# Side-chain swaps in a minibinder against a Roseimicrobium RelE/ParE family toxin

Target, a type II toxin-antitoxin system toxin: MPRILRTLASKQDYNDIYSYIAADSPNHAANLLRKLDARLKVLSENNLMGRRRPELAENLRSYPEGNYVIFYQPIEDGIILIRVLHSARDITTDYFNESDTP

Starting minibinder, 76 residues: ESLGGYIDEKKLEKVIKEVFEEFKAKGLTDDVDAFVDAVYERVYEKYPEVFSGIEAITNYLTVKYMSKYLLKEYKQ

Here is the predicted structure of the unmutated complex.
């Protein structure tokens, strides 16, 4: 059974996305997070599908969803969601600290 | 419209209104954190399945931010 584990940082990312969008449209915020959830399910079932990102962190992969990029690590039976970041951000190694594991 | 295990917005609004009337009767509507916690607990009692599986975080955030939004609206 595919697993989806989440770091504290990725849970905070979900909160930040919701709160930013919900200021204008709570329904739009919920719909976006539902799309992210659906993508996470697909990634958990196909965990090598994302682009490898070794320049950012060991064992890290990424996959775009709308204006956001999902960053995850494959594991034997699923994924660990590491971050969900806006595609316009200057994404650097600072976003991927090892101390934030599930 | 429900999408599988996601909380129904109309059902959530009904729960939020119920908790608001209870808090209003006790003079507690200024305690936003307590209000959000009470709504969460009531949703958990009525619809515990929404806080399990992949939908859990999305449903939690929906409850949290809808509660804050509607509390502000109802107090006006």
């Amino acid at each position: 059974m595919p697993r989806i584990l989440r770091t504290l940082a990725s849970k905070q990312d979900y909160n930040d996305i919701y709160s930013y969008i919900a200021a204008d449209s709570p329904n739009h915020a919920a719909n976006l997070l539902r799309k992210l959830d659906a993508r996470l399910k697909v990634l958990s079932e196909n965990n090598l599908m994302g682009r490898r990102r070794p320049e950012l962190a060991e064992n890290l992969r990424s996959y775009p969803e709308g204006n956001y990029v999902i960053f995850y690590q494959p594991i034997e039976d699923g994924i660990i969601l590491i971050r969900v970041l806006h595609s316009a951000r200057d994404i650097t190694t600072d976003y991927f600290n090892e101390s934030d594991t599930p | 419209e429900s999408l599988g295990g996601y909380i129904d917005e109309k059902k959530l609004e009904k729960v939020i209104k119920e908790v608001f009337e209870e808090f209003k009767a006790k003079g507690l509507t200024d305690d936003v954190d307590a209000f959000v916690d009470a709504v969460y607990e009531r949703v958990y009692e009525k619809y515990p399945e929404v806080f399990s599986g992949i939908e859990a975080i999305t449903n939690y955030l929906t409850v949290k931010y809808m509660s804050k939004y509607l509390l502000k609206e109802y107090k006006q």

The site spans target helix residues from K11 to K41, plus strand residues I4 and R6. The binder meets it with loop residues Y6 and I54 and with I57, T58, L61, K64 and Y65 of helix 3. All structures and binding effects here come from computed models, not measurements. Each round makes swaps in the running best binder, initially the starting design.

## Round 1

E1->Y/I54->L/L61->M/K64->G alters noncontacting E1 and much of the interface: I54 lies against target I4, D37 and K41, L61 against Y14, N15 and Y18, and K64 hydrogen-bonds to N15. The variant ranks far worse and is dropped. It has no reliable bound model, so the cause is unresolved.

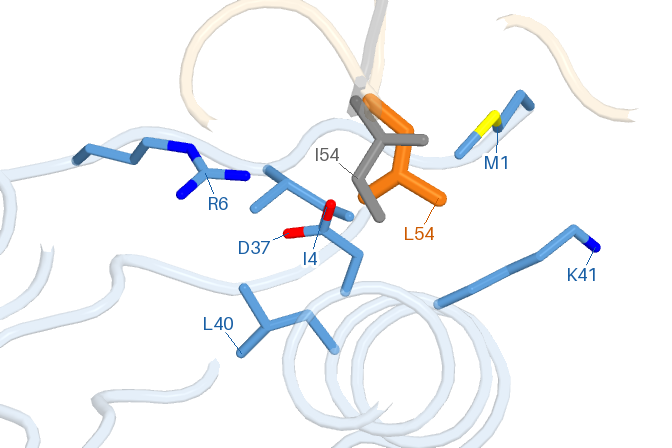
I54->L, with the old side chain gray, the new one orange and target residues, including I4, D37 and K41, blue. Throughout, dashed lines are the polar contacts of just the one model drawn; the text goes by what most predictions agree on, which may be fewer bonds.

## Round 2

In L3->N/I7->Y/I57->W/Y65->Q, loop residues L3 and I7 initially graze target R34. I57 contacts target R6, K11 and Y14, while Y65 covers N15, Y18 and S19 and hydrogen-bonds to N15. Predicted affinity is lower. W57 gains a hydrogen bond to the target K11 backbone, but Q65 keeps only Y18. Lost hydrogen bonds to target N15 and D37 may outweigh the gains.

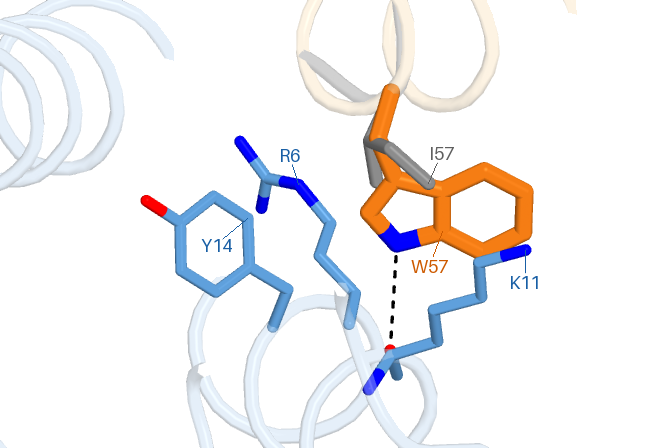
I57->W beside target R6, K11 and Y14.

## Round 3

Y6->D/R42->K/I57->F/T62->I removes the Y6 ring, which rests on target R34 and hydrogen-bonds to D37. I57 meets target Y14, T62 brushes Y18 and A30, and R42 has no steady partner. The calculation strongly disfavors the result and cannot place it confidently. An aspartate near target D37 could be repelled, though that swap is not isolated.

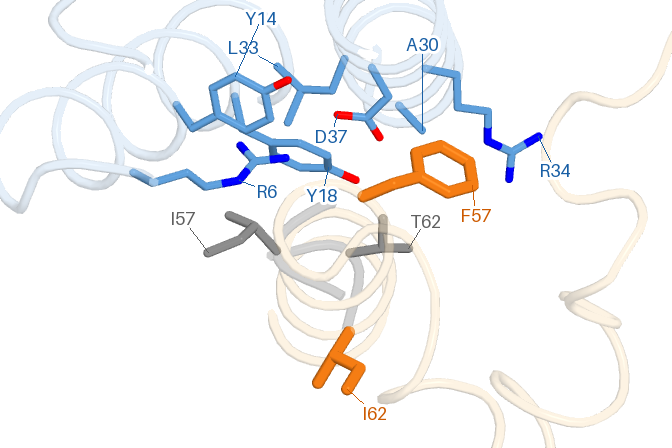
I57->F/T62->I laid onto the earlier design's pose, near target Y14, Y18 and A30.

## Round 4

L3->Y/Y6->L/I7->V/L61->F changes the loop facing target R34, along with L61, which sits against target Y14, N15 and Y18. Predicted affinity is much lower, and the binding geometry is uncertain. Leucine cannot reproduce the Y6 hydrogen bond to target D37, and phenylalanine may crowd position 61.

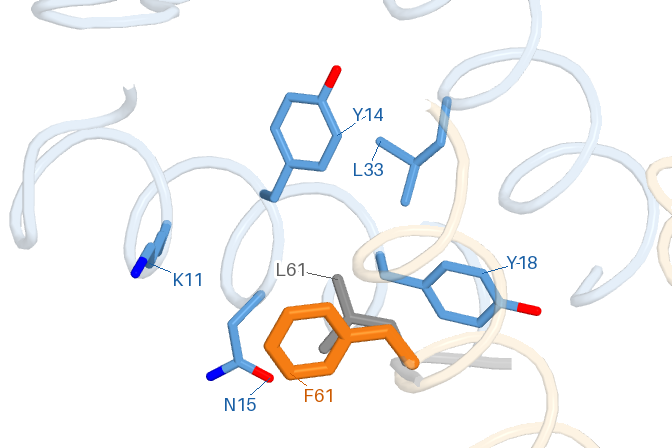
L61->F among target Y14, N15 and Y18.

## Round 5

V32->P/I54->E/E55->S/I57->F replaces I54 and I57, which contact the target strand and nearby helices. E55 only skims target D37, and V32 makes no steady contact. This design ranks worse. F57 retains target K11 and Y14, but E54 touches its surroundings only lightly. A carboxylate probably suits the space between target I4 and acidic D37 poorly.

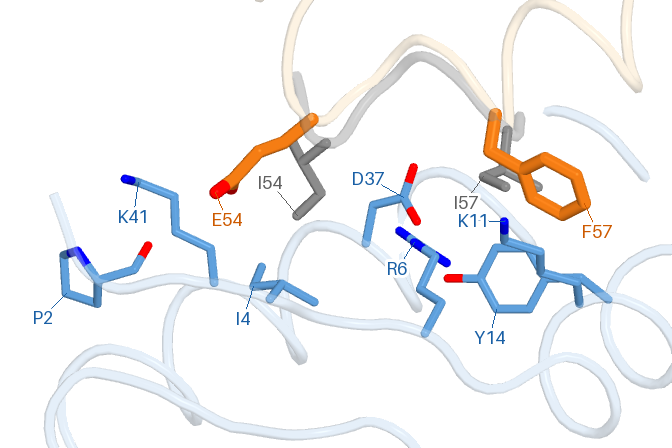
I54->E/I57->F with target I4, R6, K11, Y14 and D37.

## Round 6

I54->V/Y65->L shortens the side chain beside target I4 and K41 and removes the ring over N15, Y18 and S19. The pair is heavily disfavored by the calculation. No dependable pose emerges, but since both replacements are hydrophobic, size or shape probably matters at one or both positions.

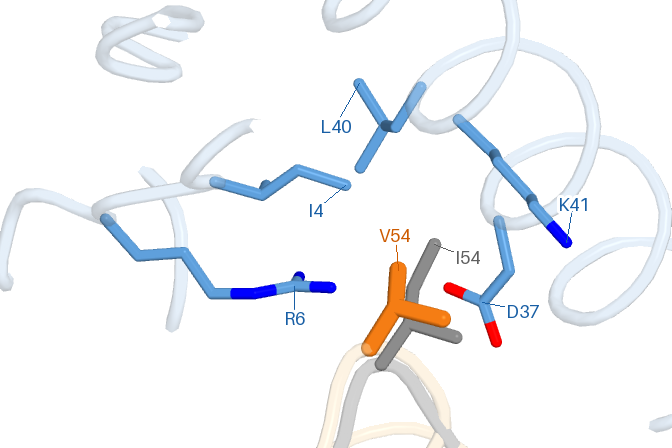
I54->V near target I4, D37, L40 and K41.

## Round 7

E9->H/T58->Y/L61->N/Y65->S affects T58, which contacts target L33 and hydrogen-bonds to D37, and L61 and Y65, both against target Y18. E9, in helix 1, grazes target N27. The variant ranks far worse, with no trustworthy placement. Bulk at 58 and lost nonpolar surface at 61 and 65 are both plausible causes.

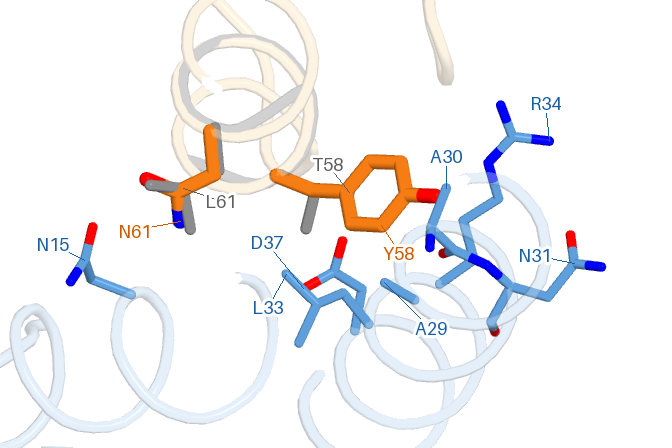
T58->Y/L61->N laid onto the earlier design's pose, with target N15, L33 and D37.

## Round 8

I57->V/L61->G trims helix 3 side chains that share target Y14. Predicted affinity is far lower, leaving the starting design as the running best. The complex is not modelled with confidence. Glycine offers no side chain for packing and may also loosen the helix.

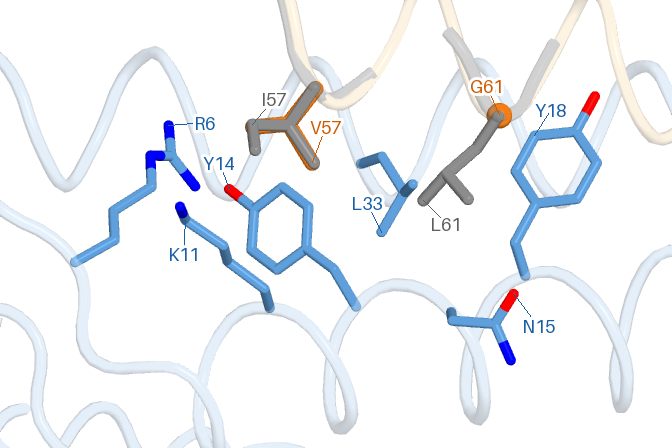
I57->V/L61->G laid onto the earlier design's pose, beside target K11, Y14 and Y18.

## Round 9

Of the residues changed in S2->K/Y44->K/I57->F/Y69->R, only I57 has steady contacts, with target R6, K11 and Y14. The design ranks better and becomes the running best. F57 lies against target K11 and Y14, R69 just reaches P26, and the new lysines have no steady partners. Aromatic packing or added positive charge could help, but the contacts single out neither.

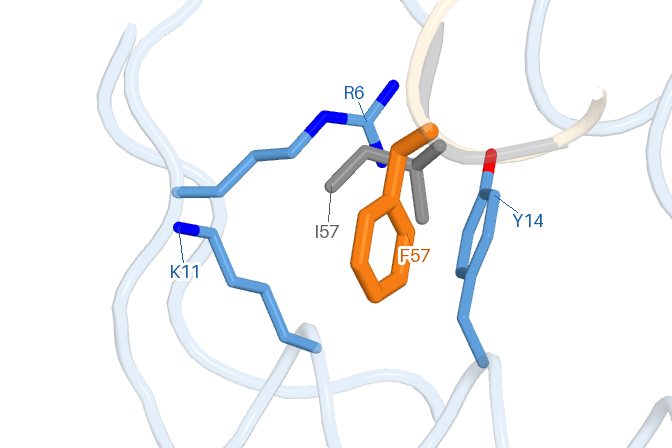
I57->F next to target R6, K11 and Y14.

## Round 10

Y6->L/E9->R/T58->V/K64->A removes groups that hydrogen-bond to target D37 (from Y6 and T58) and N15 (from K64), and changes E9 near target N27. The calculation disfavors it. R9 bonds to target N27, V58 meets Y14, A30 and L33, and binder E55 forms a salt bridge with R34. These gains apparently do not offset the lost bonds and ring packing.

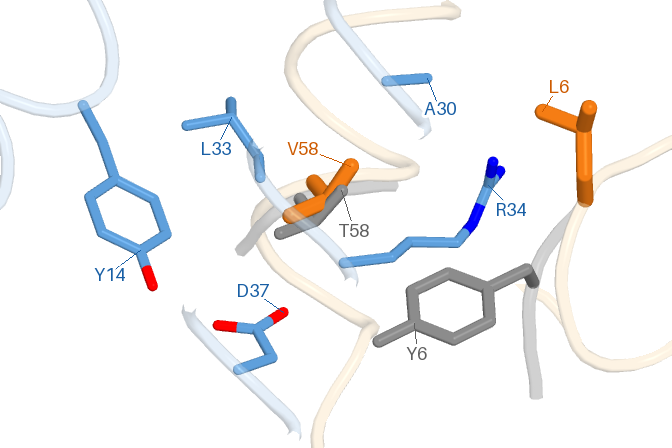
Y6->L/T58->V with target L33, R34 and D37.

## Round 11

T58->F/T62->Y enlarges T58, beside target L33 and D37, and T62, which brushes Y18. Predicted affinity is much lower. F58 contacts target A30, L33 and R34 but cannot hydrogen-bond to D37. Binder L61 also loses target Y18, and Y65 loses N15, suggesting that the added bulk displaces helix 3.

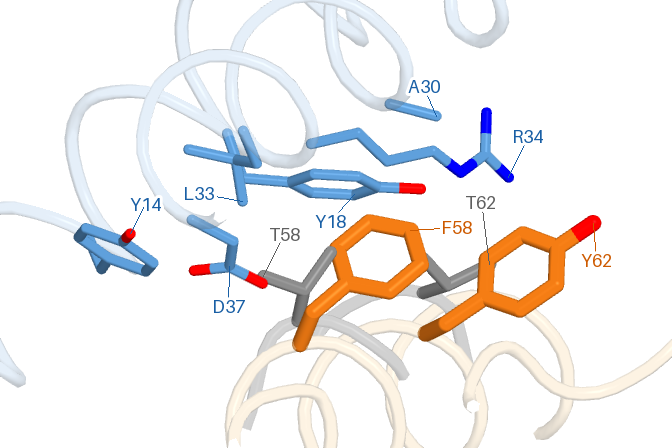
T58->F/T62->Y near target Y18, A30, L33 and R34.

## Round 12

F57->L/K64->A replaces the ring against target K11 and Y14 and the lysine bonded to N15. The ranking is essentially unchanged, and the round 9 design stays. L57 adds contact with target R6, while A64 and Y65 both lose N15. The effects may cancel, or each may be small.

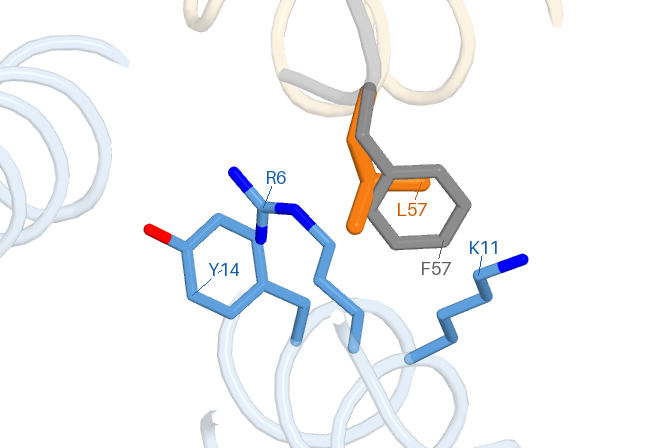
F57->L alongside target R6, K11 and Y14.

## Round 13

I54->M/L61->M/Y65->R/R69->H runs along the site, from I54 at target I4, through L61 and Y65 at Y18, to R69 near P26. It ranks far worse and yields no convincing complex. Flexible methionines may fit less snugly than branched side chains, though losing the ring at 65 could also explain the result.

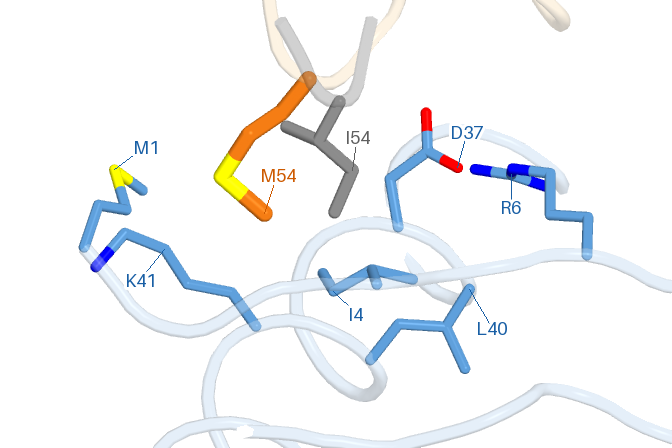
I54->M laid onto the earlier design's pose, among target I4, R6, D37 and K41.

## Round 14

E9->F/F57->M/L61->A/Y65->F changes E9, lightly touching target N27 and A30, and the helix 3 face covering target K11, Y14, N15 and Y18. Predicted affinity is lower. F9 makes only glancing contacts and M57 adds target R6. A61 keeps only target Y18, while F65 meets Y18 and A22. Reduced packing at 61 is a likely contributor.

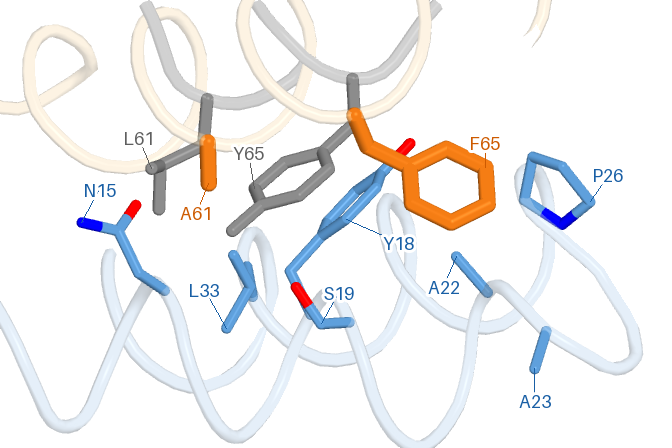
L61->A/Y65->F with target N15, Y18, S19 and A22.

## Round 15

Y6->K/T58->I/T62->M/Y65->T replaces Y6 and T58, the hydrogen-bond partners of target D37, plus T62 and Y65 near target Y18. The combination is strongly disfavored by the calculation, and its placement is uncertain. Leaving D37 without those hydroxyls and uncovering Y18 may both be costly.

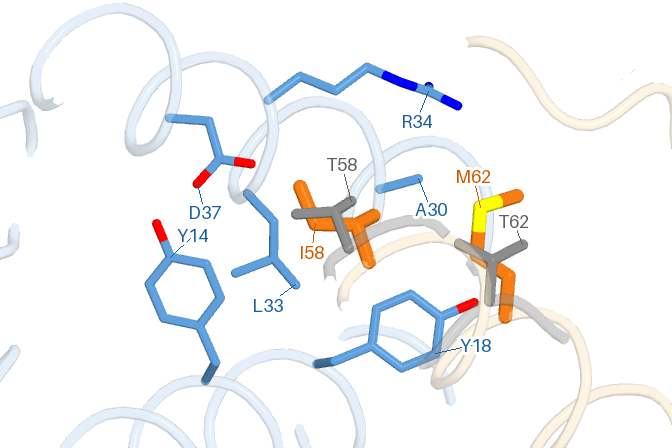
T58->I/T62->M beside target Y18, A30, L33 and D37.

## Round 16

F57->L/Y65->F exchanges the ring at target K11 and Y14 and removes the hydroxyl from Y65, a hydrogen-bond partner of target N15. Predicted affinity is higher, making this the running best. L57 adds target R6, and F65 still covers N15, Y18 and S19 without the bond. The ring therefore seems to matter more than its hydroxyl, although neither swap is tested alone.

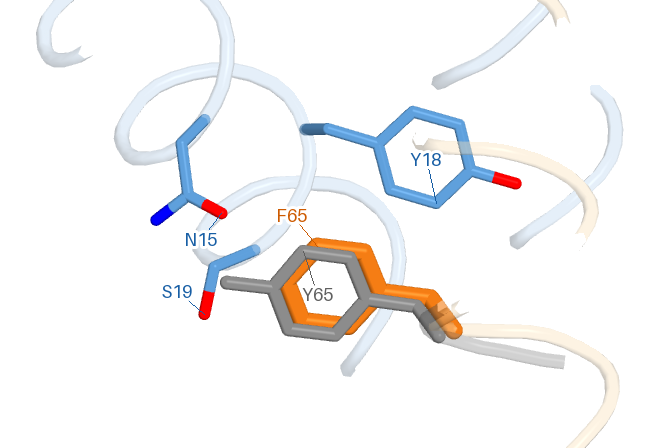
Y65->F against target N15, Y18 and S19.

## Round 17

I54->L/L57->R changes I54, against target I4, D37 and K41, and L57, against R6, K11 and Y14. The variant ranks worse. L54 keeps the backbone hydrogen bond to target R6 but loses I4. R57 bonds to the target K11 backbone but no longer rests on R6. Poorer strand packing, or positive charge between basic target residues, may be responsible.

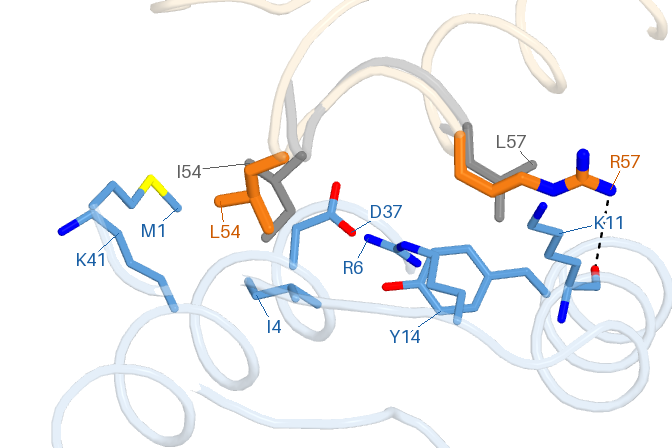
I54->L/L57->R with target I4, R6, K11, Y14 and K41.

## Round 18

E55->D/F65->L shortens E55, which skims target D37 and K41, and replaces the ring over N15, Y18 and S19. Predicted affinity is far lower, so neither swap is kept. L65 holds only target Y18, while binder Y6 loses D37 and L57 loses R6. Such scattered losses suggest that the binder shifts, through either swap or both.

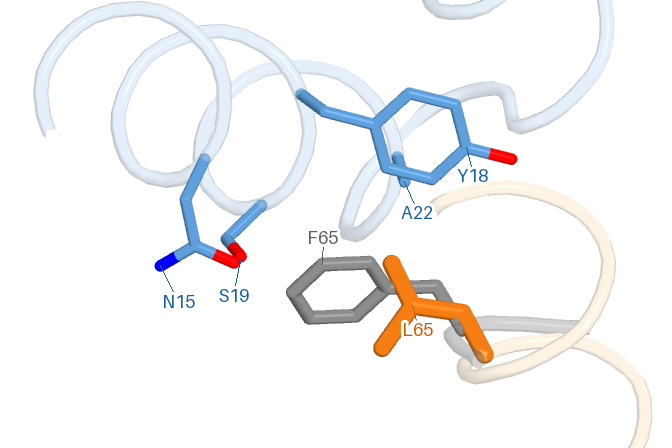
F65->L near target N15, Y18, S19 and A22.

## Final design

The overall best comes from round 16 and ranks far better than the start. It carries S2->K/Y44->K/I57->L/Y65->F/Y69->R.

Final sequence: EKLGGYIDEKKLEKVIKEVFEEFKAKGLTDDVDAFVDAVYERVKEKYPEVFSGIEALTNYLTVKFMSKRLLKEYKQ

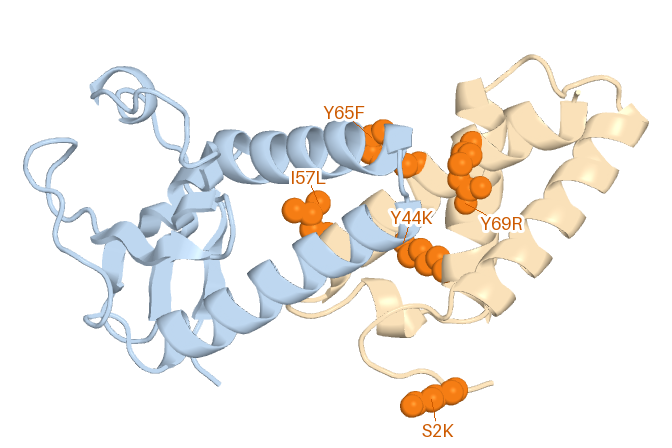
The final complex, with the target pale blue, the binder pale orange and side chains that differ from the start as orange spheres.

## What the target wants

The predictions favor a hydrophobic stripe on the binder: isoleucine at 54 against target I4, leucine or phenylalanine at 57 against K11 and Y14, leucine at 61 against Y14 and Y18, and an aromatic ring at 65 over N15, Y18 and S19. Alongside it, they favor hydroxyl-bearing Y6 and small, polar T58 as partners for target D37. Binder K64 and R69 reach target N15 and P26, with less evidence that they are needed.

Because swaps always come in groups, these preferences are inferences. The calculation disfavors designs that replace I54 or L61, even conservatively, remove the ring at 65, put charge at 54 or 57, add bulk at 58 and 62, or strip target D37 of its hydrogen-bond partners.